The target is a DUF1311 domain-containing protein from Paracoccus.

Target sequence: MRVHFALVLALLPVSAWAQDAQVDKSVIAACFDKAPPGAVDPDCIGMAAGICEAKVGSTTVGISSCAMAEAAEWDTILNREYKATRDQFAKIPGIGDQLQAAQRGWIALRDADCQIAYDRFEGGSMRSIASANCRMQHTAHRALELRNMREP

Starting minibinder sequence: SGDDENNRAIDRVLMAQIRDVLRRLRRTLREAREMGDEDLVEKAEYLIAMLEEMLAKLEQGDRSIPHEKISLYIKIGEALVNDHIAANA

Modelled complex:
Amino acid sequence: MRVHFALVLALLPVSAWAQDAQVDKSVIAACFDKAPPGAVDPDCIGMAAGICEAKVGSTTVGISSCAMAEAAEWDTILNREYKATRDQFAKIPGIGDQLQAAQRGWIALRDADCQIAYDRFEGGSMRSIASANCRMQHTAHRALELRNMREP
Amino acid sequence: SGDDENNRAIDRVLMAQIRDVLRRLRRTLREAREMGDEDLVEKAEYLIAMLEEMLAKLEQGDRSIPHEKISLYIKIGEALVNDHIAANA
């Protein structure tokens, strides 16, 4: 009769100890809404991340996590704006395909640009912050570009 | 014009932030040299040089460096300082 003793590892809930950086989505919404027609790079991009850093600390982890949290909210806005722009031009043959091709091209450009931003630094801390900032900036700019396509 | 006044206001904020992070980086550099931490010395020297150039350009009214890039280097400098403080607390 073989007796197997099982090692019970007490697993703590990841959500209880892993604290994701939280951004104030209303700050980002206000930044998007107040950007004048045609604007792509309003000064308020990064403001929610800055407020987040004041809460979690301006370390490498704090800064990069806050930038990624703002990028995630800009991604939410981008997807809404992509749908709105697609819907506005739904009656014009070919624009739906052109928008899809443009979005695929933008994803490829974003990923390549942010890989360059990461690789150009020797240190891991500089790389993480530069890459996260690149992703936040690209995503915010694209959300505004998609809205600007609907402007006269 | 209103855009020029807004840009000058942003310039003043960035200059103040650069001066603060430079003061803190110079302290970090001194501590890194005393510890013999050559990796930290190299990183602090690099960031000090970059931020000093950005400050000089802002003081001259030269806007050839985008404000977003200046803000990025300020944040990288802050991270280097604060990671060092945390590691030696």

All structures and binding outcomes here are computed predictions, with no experiment behind them.

## Variant 1: positions 10 and 75

Relative to the starting design, our first baseline, p.Ile10Val with p.Lys75Ala greatly weakens the predicted association. Binder Lys75, on helix 3, forms a salt bridge with target Glu53 and rests against target Ile63. Alanine loses the bridge and only grazes target Ile63 and Ile129, and the binder shifts. Position 10, on helix 1, has no stable contact before or after, so losing the lysine is the likelier cause, though the changes are not separated. Neither is kept.

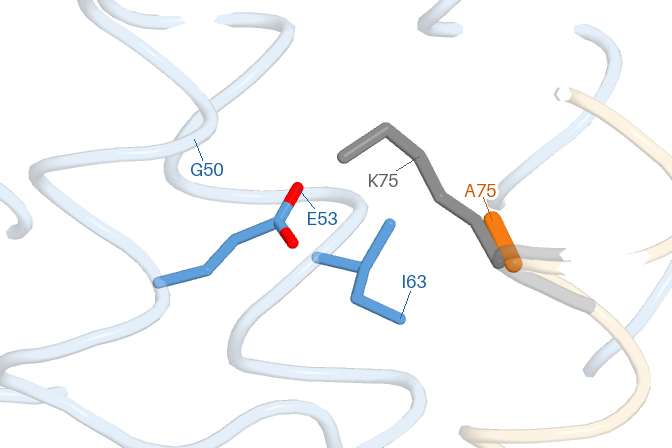
The p.Lys75Ala change, with the old side chain in gray, the new one in orange, and target Gly50, Glu53 and Ile63 in blue. Throughout, dashed lines are the polar contacts of just the one model drawn; the text goes by what most predictions agree on, which may be fewer bonds.

## Variant 2: position 71

With p.Ser71Arg, predicted binding is enhanced. The serine on helix 3 makes no lasting contact, whereas the long, positively charged arginine forms a salt bridge with target Asp43. Elsewhere, binder Tyr73 loses its contact with target Phe121. The charge pair is a tempting explanation, but a new contact alone does not establish a cause. This variant becomes the baseline.

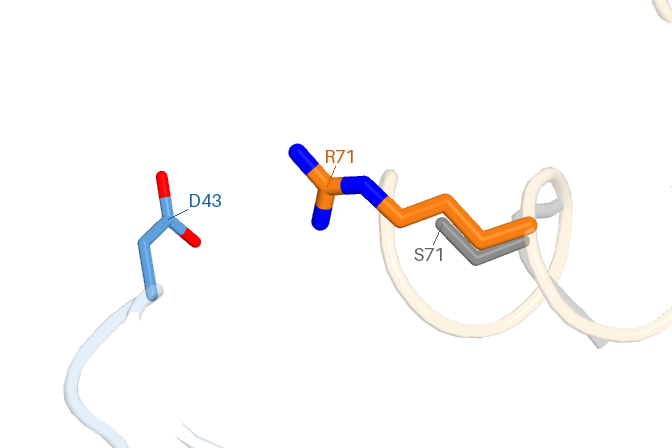
The p.Ser71Arg change beside target Asp43.

## Variant 3: position 76

Versus the baseline, p.Ile76Phe is predicted to bind better. The isoleucine on helix 3 lies against target Met126 and Ile129; phenylalanine keeps these and also reaches target Phe121 and Ala130. On binder helix 2, Tyr46 takes over from Lys43 and Leu47 against target Met126. Fuller coverage of this hydrophobic patch plausibly explains the gain, and Phe76 joins Arg71 in the baseline.

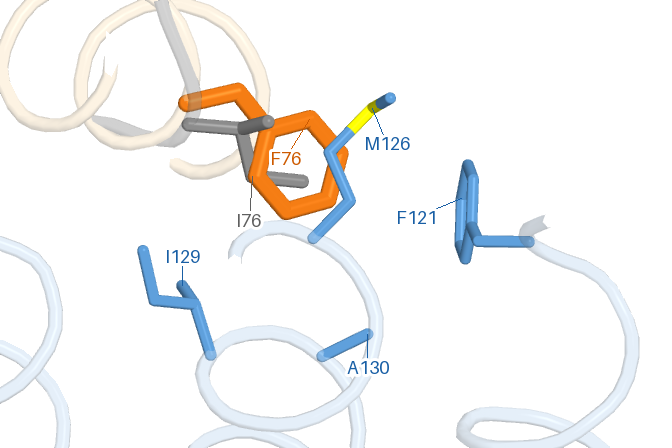
The p.Ile76Phe change with target Phe121, Met126, Ile129 and Ala130.

## Variant 4: position 72

One would expect p.Leu72Trp to bind far more weakly than the baseline. Both side chains sit against target Ile129 and Asn133, but binder Glu68 loses its hold on target Asn133 and Gln137. Binder Ile10, which touches target Asp43 in this baseline, also lets go, while binder Asp83 gains packing against target Thr60. The bulky indole may fit poorly and disturb the seating of helix 3. Leucine stays.

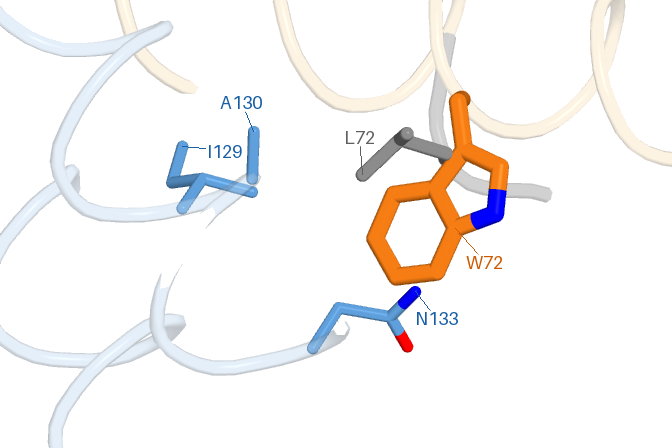
The p.Leu72Trp change with target Ile129, Ala130 and Asn133.

## Variant 5: positions 47 and 68

Relative to the baseline, p.Leu47Val with p.Glu68Leu leaves the predicted association about the same. Position 47, on helix 2, only brushes target Met126 with either side chain. On helix 3, Leu68 gives up the glutamate's hydrogen bond to target Asn133 but still leans on target Gln137, suggesting that the bond is dispensable. Binder Ile10 also leaves target Asp43. Neither change is carried forward.

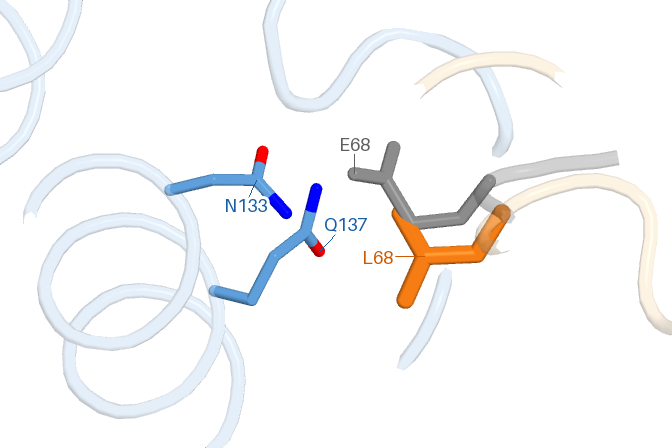
The p.Glu68Leu change with target Asn133 and Gln137.

## Variant 6: position 75

With p.Lys75Gln, predicted binding is preserved. Glutamine replaces the salt bridge to target Glu53 with hydrogen bonds to target Glu53 and Asn133, and lies along target Ile63 and Ile129. Binder Glu68 meanwhile loses its own bond to that asparagine. A positive charge thus seems optional here, provided the side chain offers reach and a polar tip. The baseline keeps lysine.

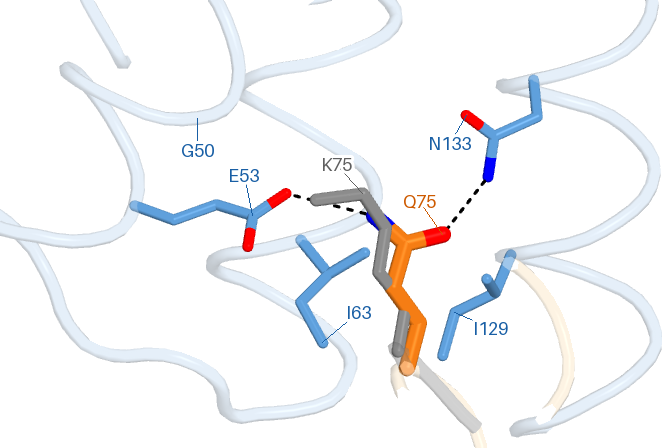
The p.Lys75Gln change with target Glu53, Ile63, Ile129 and Asn133.

## Variant 7: positions 67 and 75

Versus the baseline, p.His67Tyr with p.Lys75Arg binds about equally well in the prediction. Arginine does much the same job as lysine, pairing with target Glu53 and resting on target Ile63. Earlier on helix 3, tyrosine loses the histidine's faint touch on target Asp43, and binder Ile10 also leaves that aspartate. The conserved chemistry at position 75 fits the even result, and neither change is adopted.

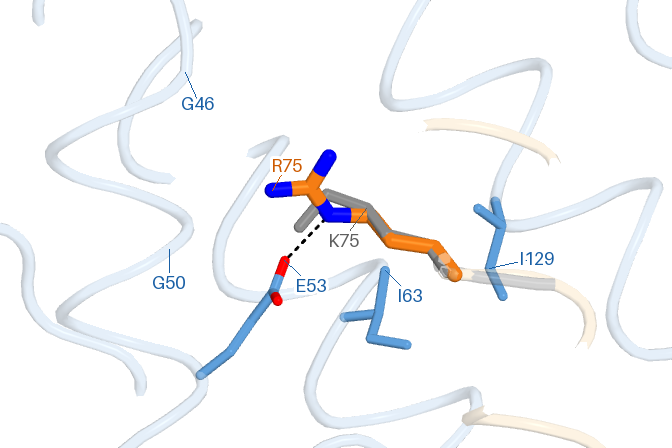
The p.Lys75Arg change with target Glu53, Ile63 and Ile129.

## Variant 8: position 71

One would expect p.Arg71Asn to bind about as tightly as the baseline. The salt bridge to target Asp43 disappears, and the shorter, neutral asparagine finds no stable partner. This qualifies the reading of variant 2: at least with binder Phe76 present, the bridge appears unnecessary, and the contacts do not fully explain arginine's earlier advantage over serine. Arginine remains.

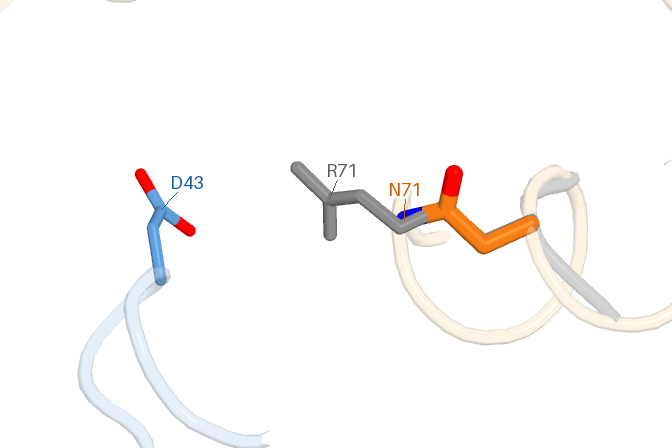
The p.Arg71Asn change beside target Asp43.

## Variant 9: positions 42 and 68

Relative to the baseline, p.Glu42Ala with p.Glu68Leu does not appreciably alter the modelled association. Binder Glu42, on helix 2, sits near the similarly negative target Glu122, and alanine removes that pairing. Binder Leu68 again keeps contact with target Gln137 without bonding to target Asn133. Relieving a repulsion brings no evident benefit here, perhaps because water already screens the charges. The baseline is unchanged.

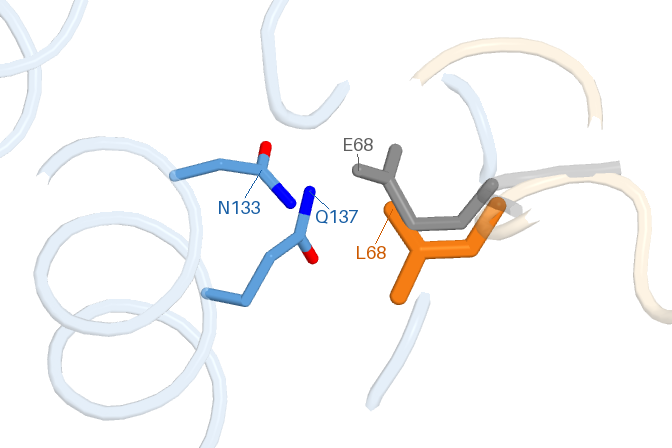
Target Asn133 and Gln137 around the p.Glu68Leu change.

## Variant 10: positions 72 and 75

With p.Leu72Lys and p.Lys75Ala together, predicted binding is greatly diminished. In the baseline, binder Leu72 meets target Ile129 and Asn133, and binder Lys75 engages target Glu53 and Ile63. The variant cannot be placed reliably on the target, so its contacts are unknown. Putting a charge against a hydrophobic surface and removing a long polar side chain could each be costly, but their shares cannot be separated. Both are discarded.

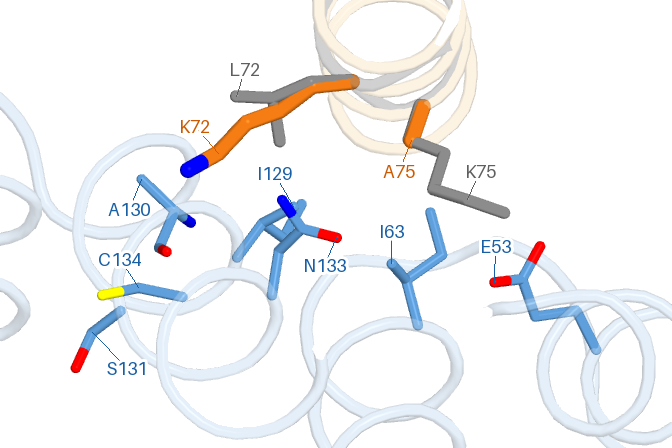
The p.Leu72Lys and p.Lys75Ala changes laid onto the baseline pose, with target Glu53, Ile63, Ile129 and Asn133.

## Variant 11: position 71

Versus the baseline, p.Arg71Ile is computed to bind about equally well. Isoleucine loses the salt bridge to target Asp43 and makes no persistent contact. Binder Glu68 also loses its hydrogen bond to target Asn133 and comes near the negative target Asp41. Since polar and hydrophobic replacements both match arginine, position 71 looks tolerant in this setting. The change is not kept.

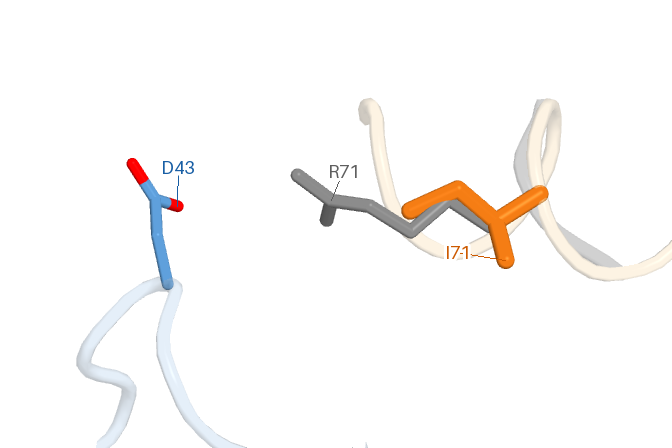
The p.Arg71Ile change beside target Asp43.

## Variant 12: position 76

One would expect p.Phe76Leu to hold the target about as tightly as the baseline does. Leucine covers target Phe121, Met126 and Ile129 but misses target Ala130, while binder Lys43 and Leu47 return to target Met126. An aromatic ring is apparently not required. Both leucine and phenylalanine reach target Phe121, which isoleucine does not just before its replacement, and that may be what matters. Phenylalanine stays.

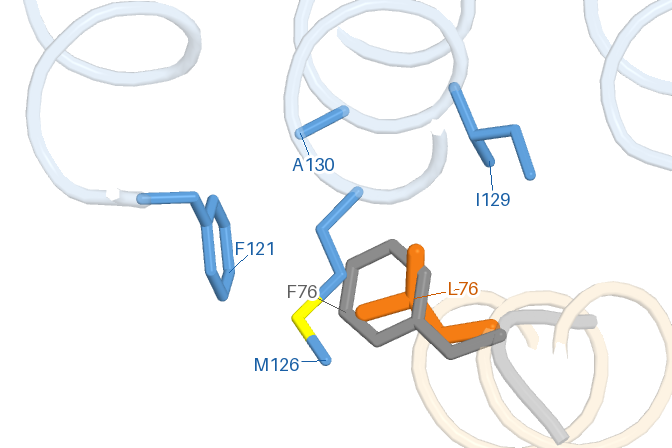
The p.Phe76Leu change with target Phe121, Met126, Ile129 and Ala130.

## Variant 13: position 67

Relative to the baseline, p.His67Tyr alone leaves the predicted association essentially unaltered. Histidine only skims target Asp43, and tyrosine has no settled contact. Binder Ile10 parts from target Asp43 and binder Glu68 from target Gln137, without evident cost. As in variant 7, position 67 seems peripheral, and histidine is retained.

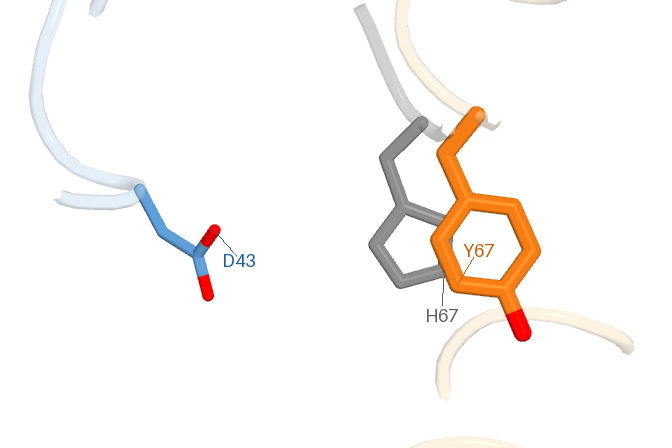
The p.His67Tyr change beside target Asp43.

## Variant 14: positions 72 and 82

With p.Leu72Ala and p.Asn82Ser, predicted binding falls sharply. Binder Asn82, late in helix 3, normally hydrogen-bonds to the backbone of target Ser58 and nestles against that residue and target Thr59. Serine may be too short to do so, and alanine may leave a gap where binder Leu72 meets target Ile129 and Asn133. No trustworthy pose emerges to check either idea, and neither change is isolated. Both are dropped.

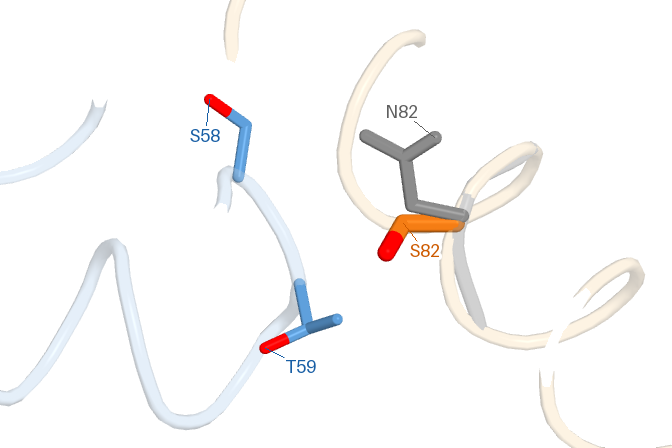
The p.Asn82Ser change laid onto the baseline pose, with target Ser58 and Thr59.

## Variant 15: position 68

Versus the baseline, p.Glu68Leu on its own is predicted to bind about equally well. Leucine keeps the contact with target Gln137, but its side chain cannot hydrogen-bond to target Asn133. With no accompanying change to mask a loss, this is cleaner evidence than variants 5 and 9 that the bond can be spared. Glutamate stays.

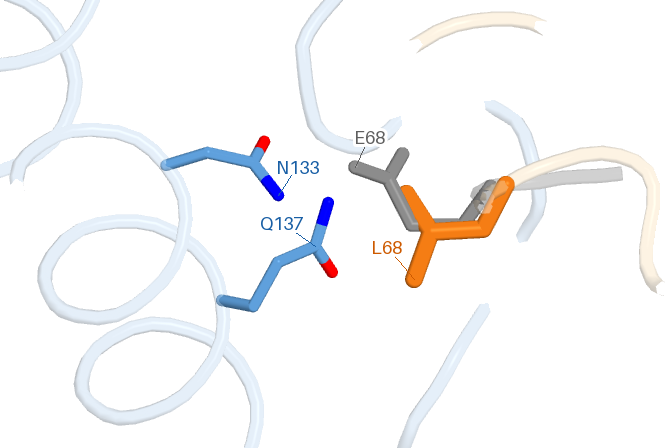
The p.Glu68Leu change next to target Asn133 and Gln137.

## Variant 16: position 10

One would expect p.Ile10Arg to bind roughly as tightly as the baseline. On helix 1, a simple packing contact with target Asp43 becomes a salt bridge. That looks like a better chemical match, but charged groups must shed water to pair, which may cancel the benefit. The baseline keeps isoleucine.

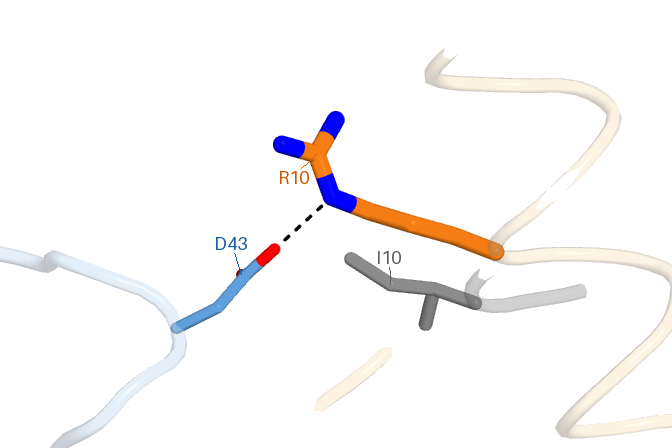
The p.Ile10Arg change beside target Asp43.

## Variant 17: position 68

Relative to the baseline, p.Glu68Ile makes no real difference to the computed association. Like leucine, isoleucine stays against target Gln137 and forfeits the hydrogen bond to target Asn133. Binder Ile10 also loses touch with target Asp43. Modest packing seems sufficient at position 68, whether or not the side chain is charged. The change is not adopted.

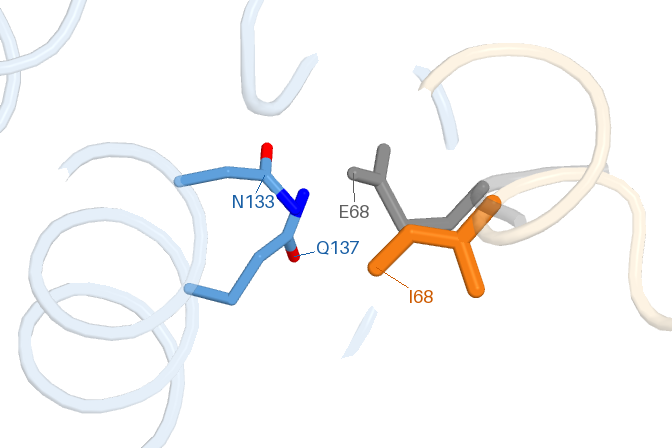
The p.Glu68Ile change with target Asn133 and Gln137.

## Variant 18: positions 43 and 86

With p.Lys43Gln and p.Ala86Glu, predicted binding is enhanced. On helix 2, binder Lys43 only grazes target Gly123, while glutamine also lightly touches target Ser125 and Met126. Near the end of helix 3, binder Glu86 reaches target Thr59, where alanine has no regular contact. Binder Ile10 leaves target Asp43. The added loop contact may help, as may the glutamine, but neither can be credited alone. Both are kept.

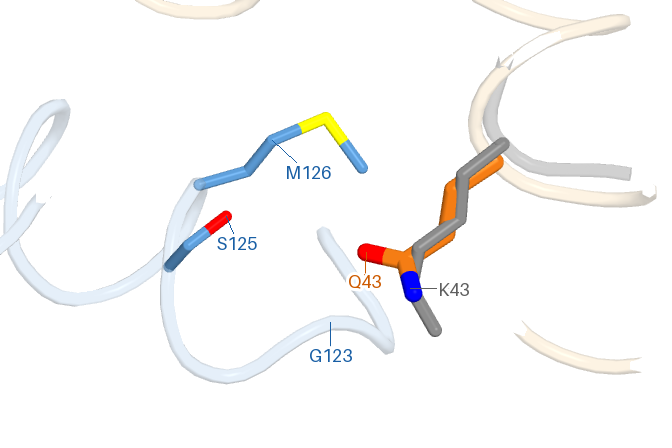
The p.Lys43Gln change with target Gly123, Ser125 and Met126.

## The resulting design

Variant 18 is the best overall, carrying p.Lys43Gln, p.Ser71Arg, p.Ile76Phe and p.Ala86Glu. It is predicted to bind far better than the start, with a confidently modelled interface.

Final sequence: SGDDENNRAIDRVLMAQIRDVLRRLRRTLREAREMGDEDLVEQAEYLIAMLEEMLAKLEQGDRSIPHEKIRLYIKFGEALVNDHIEANA

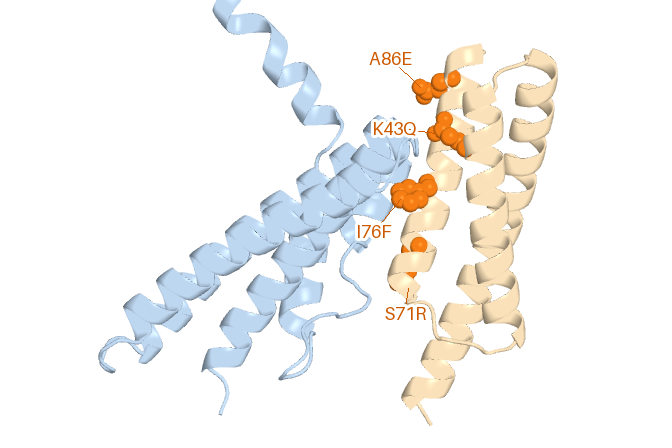
The whole final complex, with the target in pale blue, the binder in pale orange and side chains that differ from the start as orange spheres.

## What this target wants

The predictions favor an interface carried by binder helix 3. Position 76 does best with a hydrophobic side chain spanning target Phe121, Met126 and Ile129, either phenylalanine or leucine. Position 72 favors leucine beside target Asn133. Position 75 suits a long side chain with a polar tip (lysine, arginine or glutamine) that reaches target Glu53 while lying on target Ile63.

Further along, binder Asn82 and Asp83 hydrogen-bond to target Ser58 and Thr60, respectively, though neither is varied alone. Binder Gln43 and Glu86 are favored as a pair. Arginine outperforms serine at position 71, yet asparagine and isoleucine later serve as well, and binder positions 10, 67 and 68 tolerate the single changes tried.

The predictions argue most directly against a bulky tryptophan at position 72. They also disfavor every pair containing lysine or alanine at 72, alanine at 75 or serine at 82, so the safer course is to preserve the size and chemistry of these helix 3 side chains.